# A helical minibinder for a Pseudomonadota nucleic acid-binding protein

The site on this nucleic acid-binding protein from Pseudomonadota mixes greasy side chains, exposed loop backbone and charges of both signs. A binder must cover the nonpolar surface without stranding polar groups away from water. All structures and binding effects here are model predictions, and experiments might show something different.

Target sequence: MTKPVIVADAGPLIALAKCGQLALLPQVFGHIHLPQAVLREAAGDSALPGALAVSSFVQEFAQVHPNRDDELFRDARMVLDEGEAQALSLARTLQCAVLLDDRRGRLVATELGISLFGVLGTLLQAKRIGIIDAVKPVLDALLLHDYRLSGKLVAAVLHEAGE

Starting binder, 76 residues in three helices: MTDEEIFADWALKFIIFGAVQEIADKGNDELAEKVYEYGREAKKEVQKLFRELGMTIAQANKKLLEMIEEFIESQQ

Predicted complex (target, then binder):
Amino acid sequence: MTKPVIVADAGPLIALAKCGQLALLPQVFGHIHLPQAVLREAAGDSALPGALAVSSFVQEFAQVHPNRDDELFRDARMVLDEGEAQALSLARTLQCAVLLDDRRGRLVATELGISLFGVLGTLLQAKRIGIIDAVKPVLDALLLHDYRLSGKLVAAVLHEAGE
Amino acid sequence: MTDEEIFADWALKFIIFGAVQEIADKGNDELAEKVYEYGREAKKEVQKLFRELGMTIAQANKKLLEMIEEFIESQQ
Repeated sequence: MTKPVIVADAGPLIALAKCGQLALLPQVFGHIHLPQAVLREAAGDSALPGALAVSSFVQEFAQVHPNRDDELFRDARMVLDEGEAQALSLARTLQCAVLLDDRRGRLVATELGISLFGVLGTLLQAKRIGIIDAVKPVLDALLLHDYRLSGKLVAAVLHEAGE
Repeated sequence: MTDEEIFADWALKFIIFGAVQEIADKGNDELAEKVYEYGREAKKEVQKLFRELGMTIAQANKKLLEMIEEFIESQQ
């Protein structure tokens, strides 16, 4: 199976950094890209939770791109934050997917024909290809670090994982 | 399964998970469970269309999202 190329949004990077699971990303995905706005949001202040881990991860595993001011960015920015709008503009330009969890980001990307991956689907894929043995321990760690997961969503993800 | 079918399956699951989370956030656990169950069956139908009609992944995602939204409305 070919590994998808992605542009990462800040939310997934922060969530995985806080759980010590950023190393999953280069094992599941091919090349990893992010706009400068996302890097600033996730790691611009070293006091932010996970910021040092994100900064180290990006230096080793990712390509950072200048922010864009194209029509797609401006349209997306009307309903999405700057990091998300920049991520979608960059993903369109690179013709790749975006790693993003937000509801509004999902809807906008769907209308634009941009493929999406979320953190939870990333965990399912990591298990499927043998990078992790189980999804549940990572879900538990995400919950401990204030990643918002309803009990019904956790149940659905575990059902898909066969756990 | 082909790589494209795997990516479509992964993307369709993301649509279902988003819908489940949104409904559960409103405090309606019963509907969230129904949305998951319906979404899994709807995904199978969309996957069939994806293979047979040559849909793009974006078209498949949009179709599943529409089906789930219609289902939710029918339950209210």

Each trial mutates the template, the best binder so far, and is compared with it.

## Trial 1: F14N+V20W

By the model, F14N+V20W is far less likely to bind. On helix 1, Asn14 replaces a ring lying against target Arg106 and Leu116 and hydrogen-bonds to the target backbone at Gly118 and Gly121. Trp20 reaches target Ala156, while binder Gln21 loses its hydrogen bonds to target Ser150. The bulky indole may displace its neighbours, though neither mutation is tested alone.

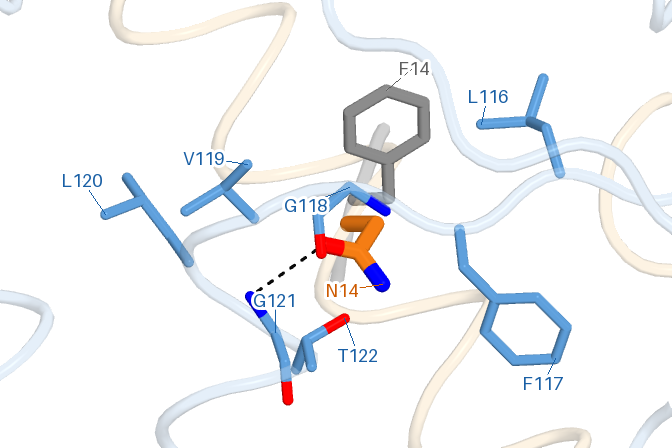
F14N near target Phe117, Gly118 and Gly121, with the old side chain gray, the new one orange and target residues blue. Here and below, any dashes link polar atoms that lie close in one sampled model; only those that persist from model to model count as bonds in the text.

## Trial 2: W10E+G18A

The model rates W10E+G18A less likely to bind. Trp10, on helix 1, fills a largely nonpolar patch including target Pro4, Val28, Phe29 and Phe117. Glu10 covers less of it but forms a salt bridge with target Arg128, and Ala18 meets target Arg106. A charge beside this patch may cost more than the bridge repays.

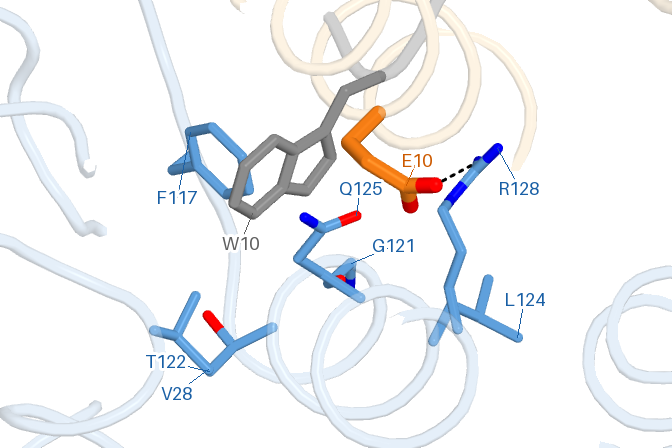
W10E with target Val28, Phe117, Gln125 and Arg128.

## Trial 3: I57V+L65E

I57V+L65E leaves the binder much less likely to bind, and the model cannot place it reliably. On the template's helix 3, Ile57 only grazes target Ser115, while Leu65 rests against target Leu107. Putting a carboxylate into that leucine pairing is the more plausible cost.

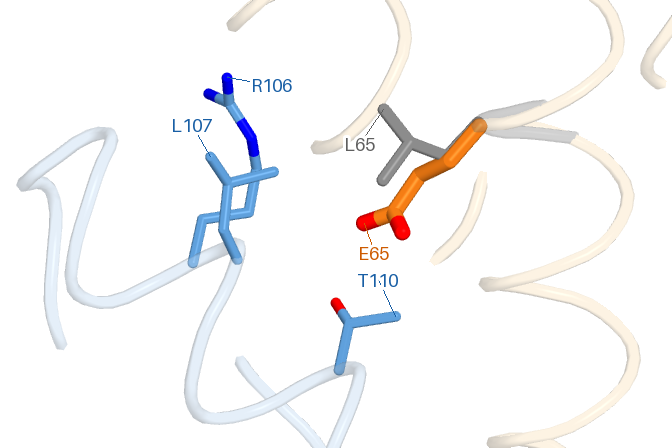
L65E laid onto the earlier design's pose, near target Arg106, Leu107 and Thr110.

## Trial 4: F17Y+V20H

With F17Y+V20H, predicted binding becomes far less likely and the pose is uncertain. Binder Phe17 occupies a pocket lined by target Leu120, Leu124, Leu153 and Val157, and binder Val20 sits against target Leu153. Both replacements bring polar atoms to greasy surface, where they probably lack partners.

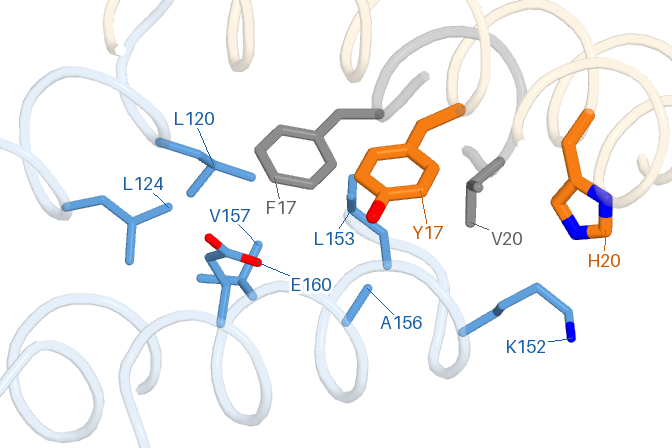
F17Y and V20H near target Leu120, Leu124, Lys152 and Leu153.

## Trial 5: K13H+R40Y

K13H+R40Y is much less likely to bind, according to the model. Lys13 on helix 1 and Arg40 on helix 2 both form salt bridges with target Glu160. His13 hydrogen-bonds to that glutamate and Tyr40 touches it, but the bridges are gone, suggesting that positive charge matters here.

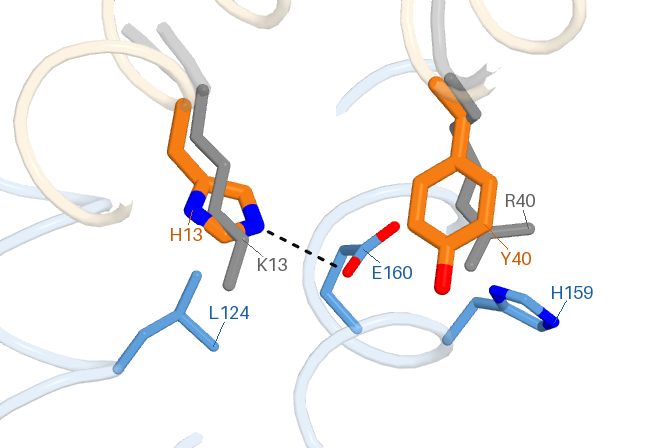
K13H and R40Y around target Leu124, His159 and Glu160.

## Trial 6: F17L+E33D

The model finds F17L+E33D far less likely to bind and settles on no dependable pose. Leu17 remains nonpolar but may underfill the phenylalanine's pocket. On helix 2, the shorter Asp33 may struggle to keep the salt bridge that Glu33 makes with target Lys152.

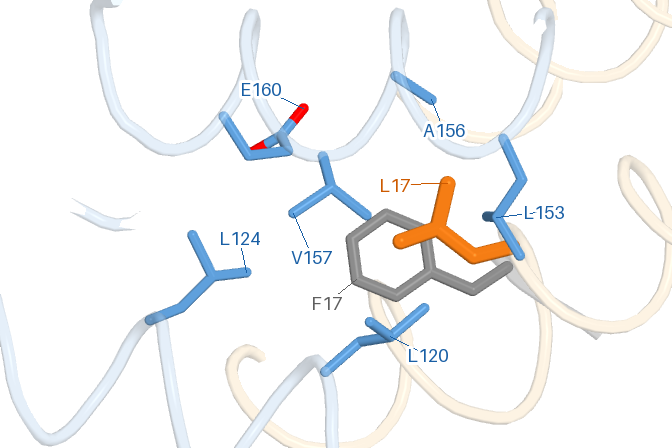
F17L laid onto the earlier design's pose, among target Leu120, Leu124, Leu153 and Val157.

## Trial 7: I15E+R40Y

Binding is predicted to be much less likely with I15E+R40Y, whose placement is unresolved. Ile15, on helix 1, lies against target Arg106. A glutamate could in principle pair with that arginine, but it gives up nonpolar bulk, and Tyr40 again removes a charge partner of target Glu160.

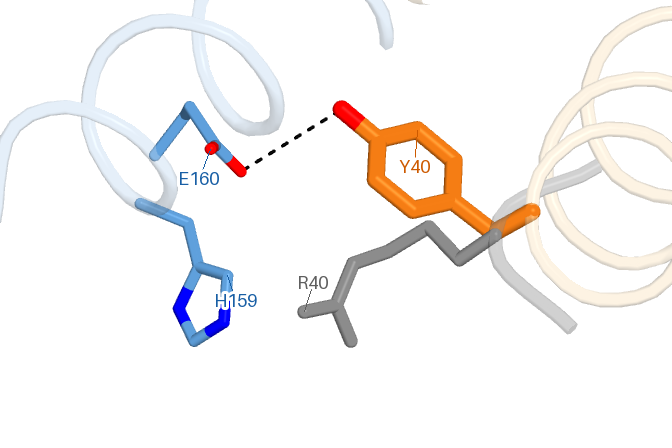
R40Y beside target His159 and Glu160.

## Trial 8: F17W+R40K

F17W+R40K also comes out far less likely to bind, with no trustworthy modelled complex. Lys40 preserves the charge facing target Glu160, though with different reach. Trp17 may be too large for the pocket. Together, the substitutions at binder position 17 suggest a close fit to phenylalanine, although each comes with another mutation.

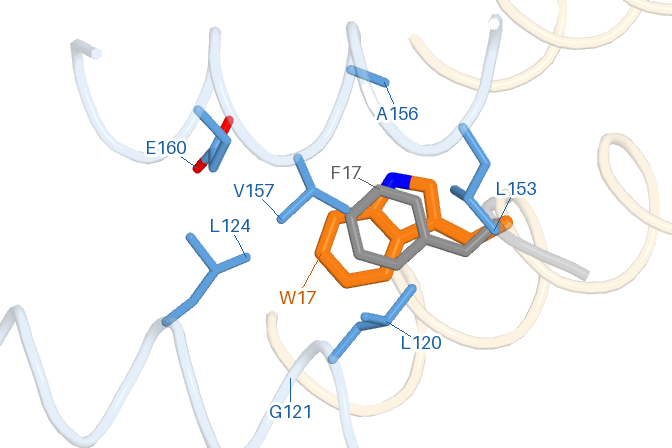
F17W among target Leu120, Leu124, Leu153 and Val157.

## Trial 9: F7Q+E22D

By the model, F7Q+E22D is more likely to bind, and it becomes the template. On helix 1, Gln7 trades the ring's contact with target Met1 for a hydrogen bond to the backbone of target Thr2. Asp22 keeps the salt bridge with target Arg103 and adds one with Arg106. Either polar gain could contribute.

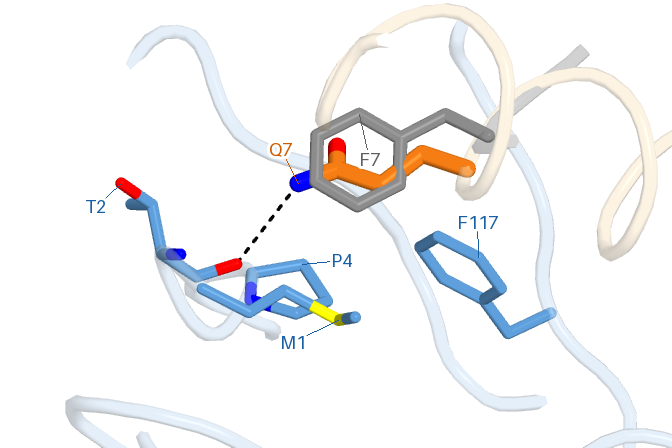
F7Q near target Met1, Thr2 and Pro4.

## Trial 10: G18M+N61Q

G18M+N61Q makes the binder more likely to bind in the model, and both mutations carry forward. Gly18 hardly reaches target Arg106, whereas Met18 lies along it. On helix 3, the longer Gln61 hydrogen-bonds to the backbone of target Leu116, which Asn61 only brushes. Both appear to close gaps at the interface.

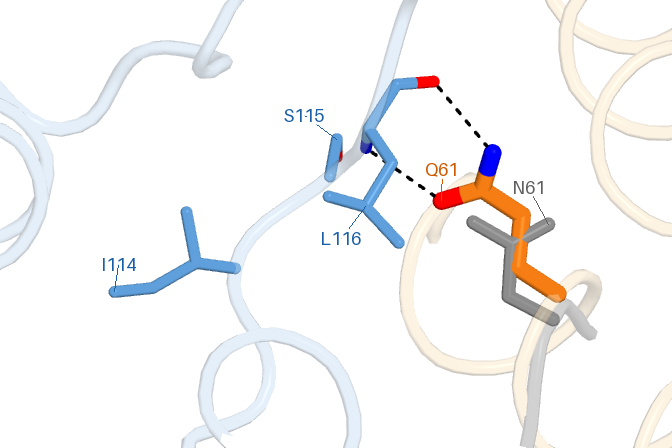
N61Q beside target Ile114, Ser115 and Leu116.

## Trial 11: Q21D+Y36D+A58V+Q61S

The model judges Q21D+Y36D+A58V+Q61S far less likely to bind and leaves its position in doubt. In the template, Gln21 hydrogen-bonds to target Ser150, Tyr36 to target His159 and Glu160, and Gln61 to target Leu116. Shorter side chains probably miss these partners, and Asp36 may repel the glutamate. Val58 could also crowd the target loop at Gly113 to Ser115, where alanine fits.

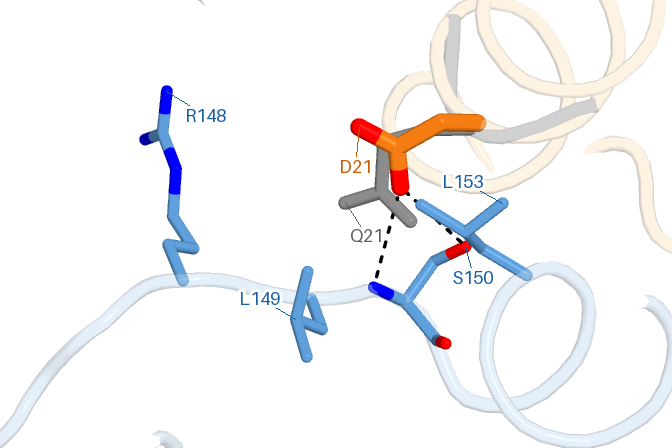
Q21D near target Arg148, Leu149, Ser150 and Leu153.

## Trial 12: R40Y+Q61H

With R40Y+Q61H, the design is predicted to be much less likely to bind, and no clear pose emerges. Tyr40 cannot replace the salt bridge to target Glu160, and the stiffer His61 may not reproduce glutamine's bond to the backbone of target Leu116.

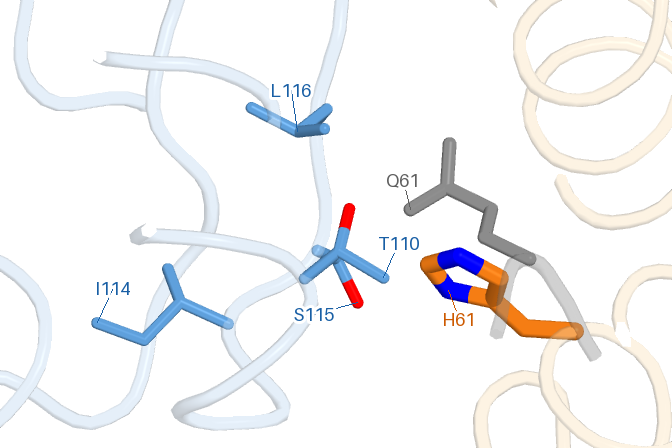
Q61H near target Thr110, Ser115 and Leu116.

## Trial 13: A32Y+Y36T

A32Y+Y36T is far less likely to bind by the model, which cannot position it with confidence. On helix 2, Ala32 sits close to target Lys152, perhaps leaving no room for a ring. Thr36 is probably too short to cover target Ala156 and reach His159 and Glu160 as tyrosine does.

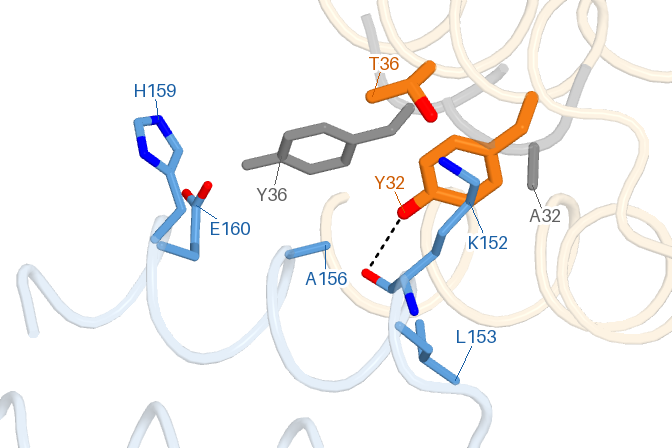
Y36T and A32Y near target Lys152, Ala156, His159 and Glu160.

## Trial 14: D9E+W10V+F14D+A24S

The model rates D9E+W10V+F14D+A24S more likely to bind, making it the new template. All these mutations lie on helix 1. Val10 covers less than tryptophan but still meets target Phe117, Gly121 and Gln125. Asp14 hydrogen-bonds to the target backbone at Gly118 and Gly121, Ser24 bonds to target Ser150, and position 9 has no lasting target contact with either residue.

A carboxylate suits exposed backbone NH groups, which may offset the lost aromatic surface. Asn14 makes similar bonds in trial 1, however, so the bonds alone do not explain the gain.

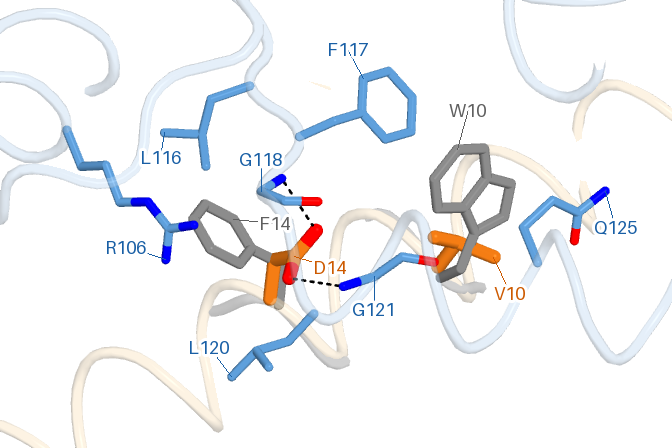
F14D and W10V with target Arg106, Phe117, Gly118, Gly121 and Gln125.

## Trial 15: Q7F+S24A

Q7F+S24A is about as likely to bind as the template, by the model, and is not kept. Phe7 exchanges the hydrogen bond to target Thr2 for broader contact, including target Met1 and Phe117. Ala24 loses the bond to target Ser150. Either these bonds matter little or the added packing compensates.

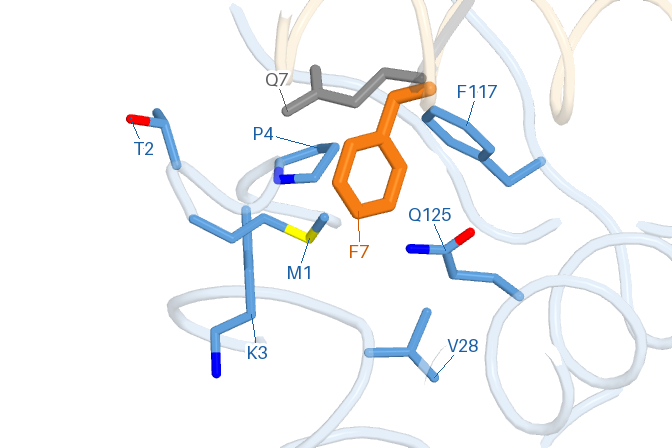
Q7F with target Met1, Thr2, Pro4 and Phe117.

## Trial 16: V10Q+D14E

V10Q+D14E leaves the predicted likelihood of binding essentially unchanged, so the template stays. Gln10 touches the same target residues as valine. Glu14 keeps the backbone bonds and gains a salt bridge with target Arg106, but also approaches target Asp101, so attraction and repulsion may cancel.

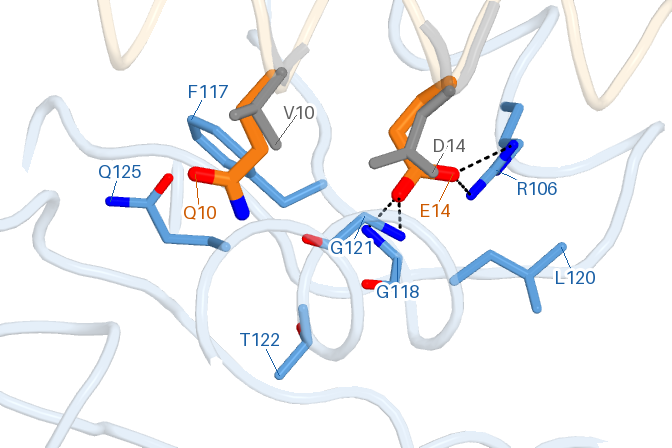
D14E and V10Q near target Arg106, Gly118, Gly121 and Gln125.

## The final design

The best design comes from trial 14 and carries F7Q+D9E+W10V+F14D+G18M+E22D+A24S+N61Q. By the model, it is far more likely to bind than the starting binder, and its interface is predicted with confidence.

Final sequence: MTDEEIQAEVALKDIIFMAVQDISDKGNDELAEKVYEYGREAKKEVQKLFRELGMTIAQAQKKLLEMIEEFIESQQ

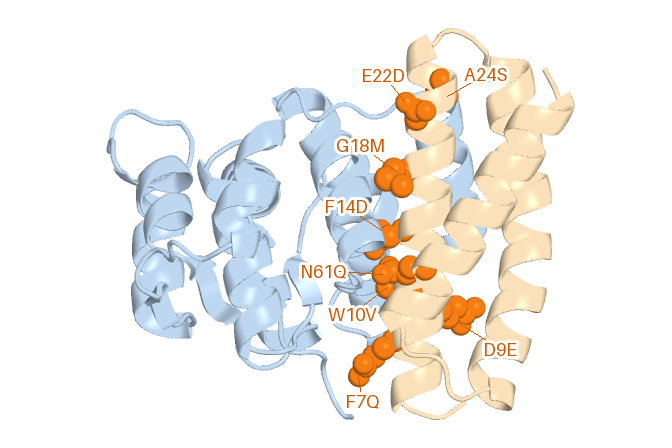
The final complex, with the target pale blue, the binder pale orange and side chains that differ from the start as orange spheres.

## What the target wants

Mutations are always tested in groups, so preferences at single positions are inferences. The predictions favor binder Phe17 in the leucine-lined pocket, a compact nonpolar Val20 beside it, and Leu65 on helix 3. They also favor charge pairing: binder Lys13 and Arg40 with target Glu160, binder Glu33 with target Lys152, and an acid at binder position 22 with target Arg103.

Binder Gln21, Tyr36 and Gln61 appear to need their reach for hydrogen bonding, and Met18 adds cover over the target's arginines. Aspartate or glutamate at binder position 14 suits the target backbone at Gly118 and Gly121, alongside a neutral valine or glutamine at position 10. Positions 7 and 24 look tolerant.

The predictions argue against resizing Phe17, adding bulk at binder positions 20 or 32, placing acids at 10, 15 or 65, and removing the positive charges around target Glu160.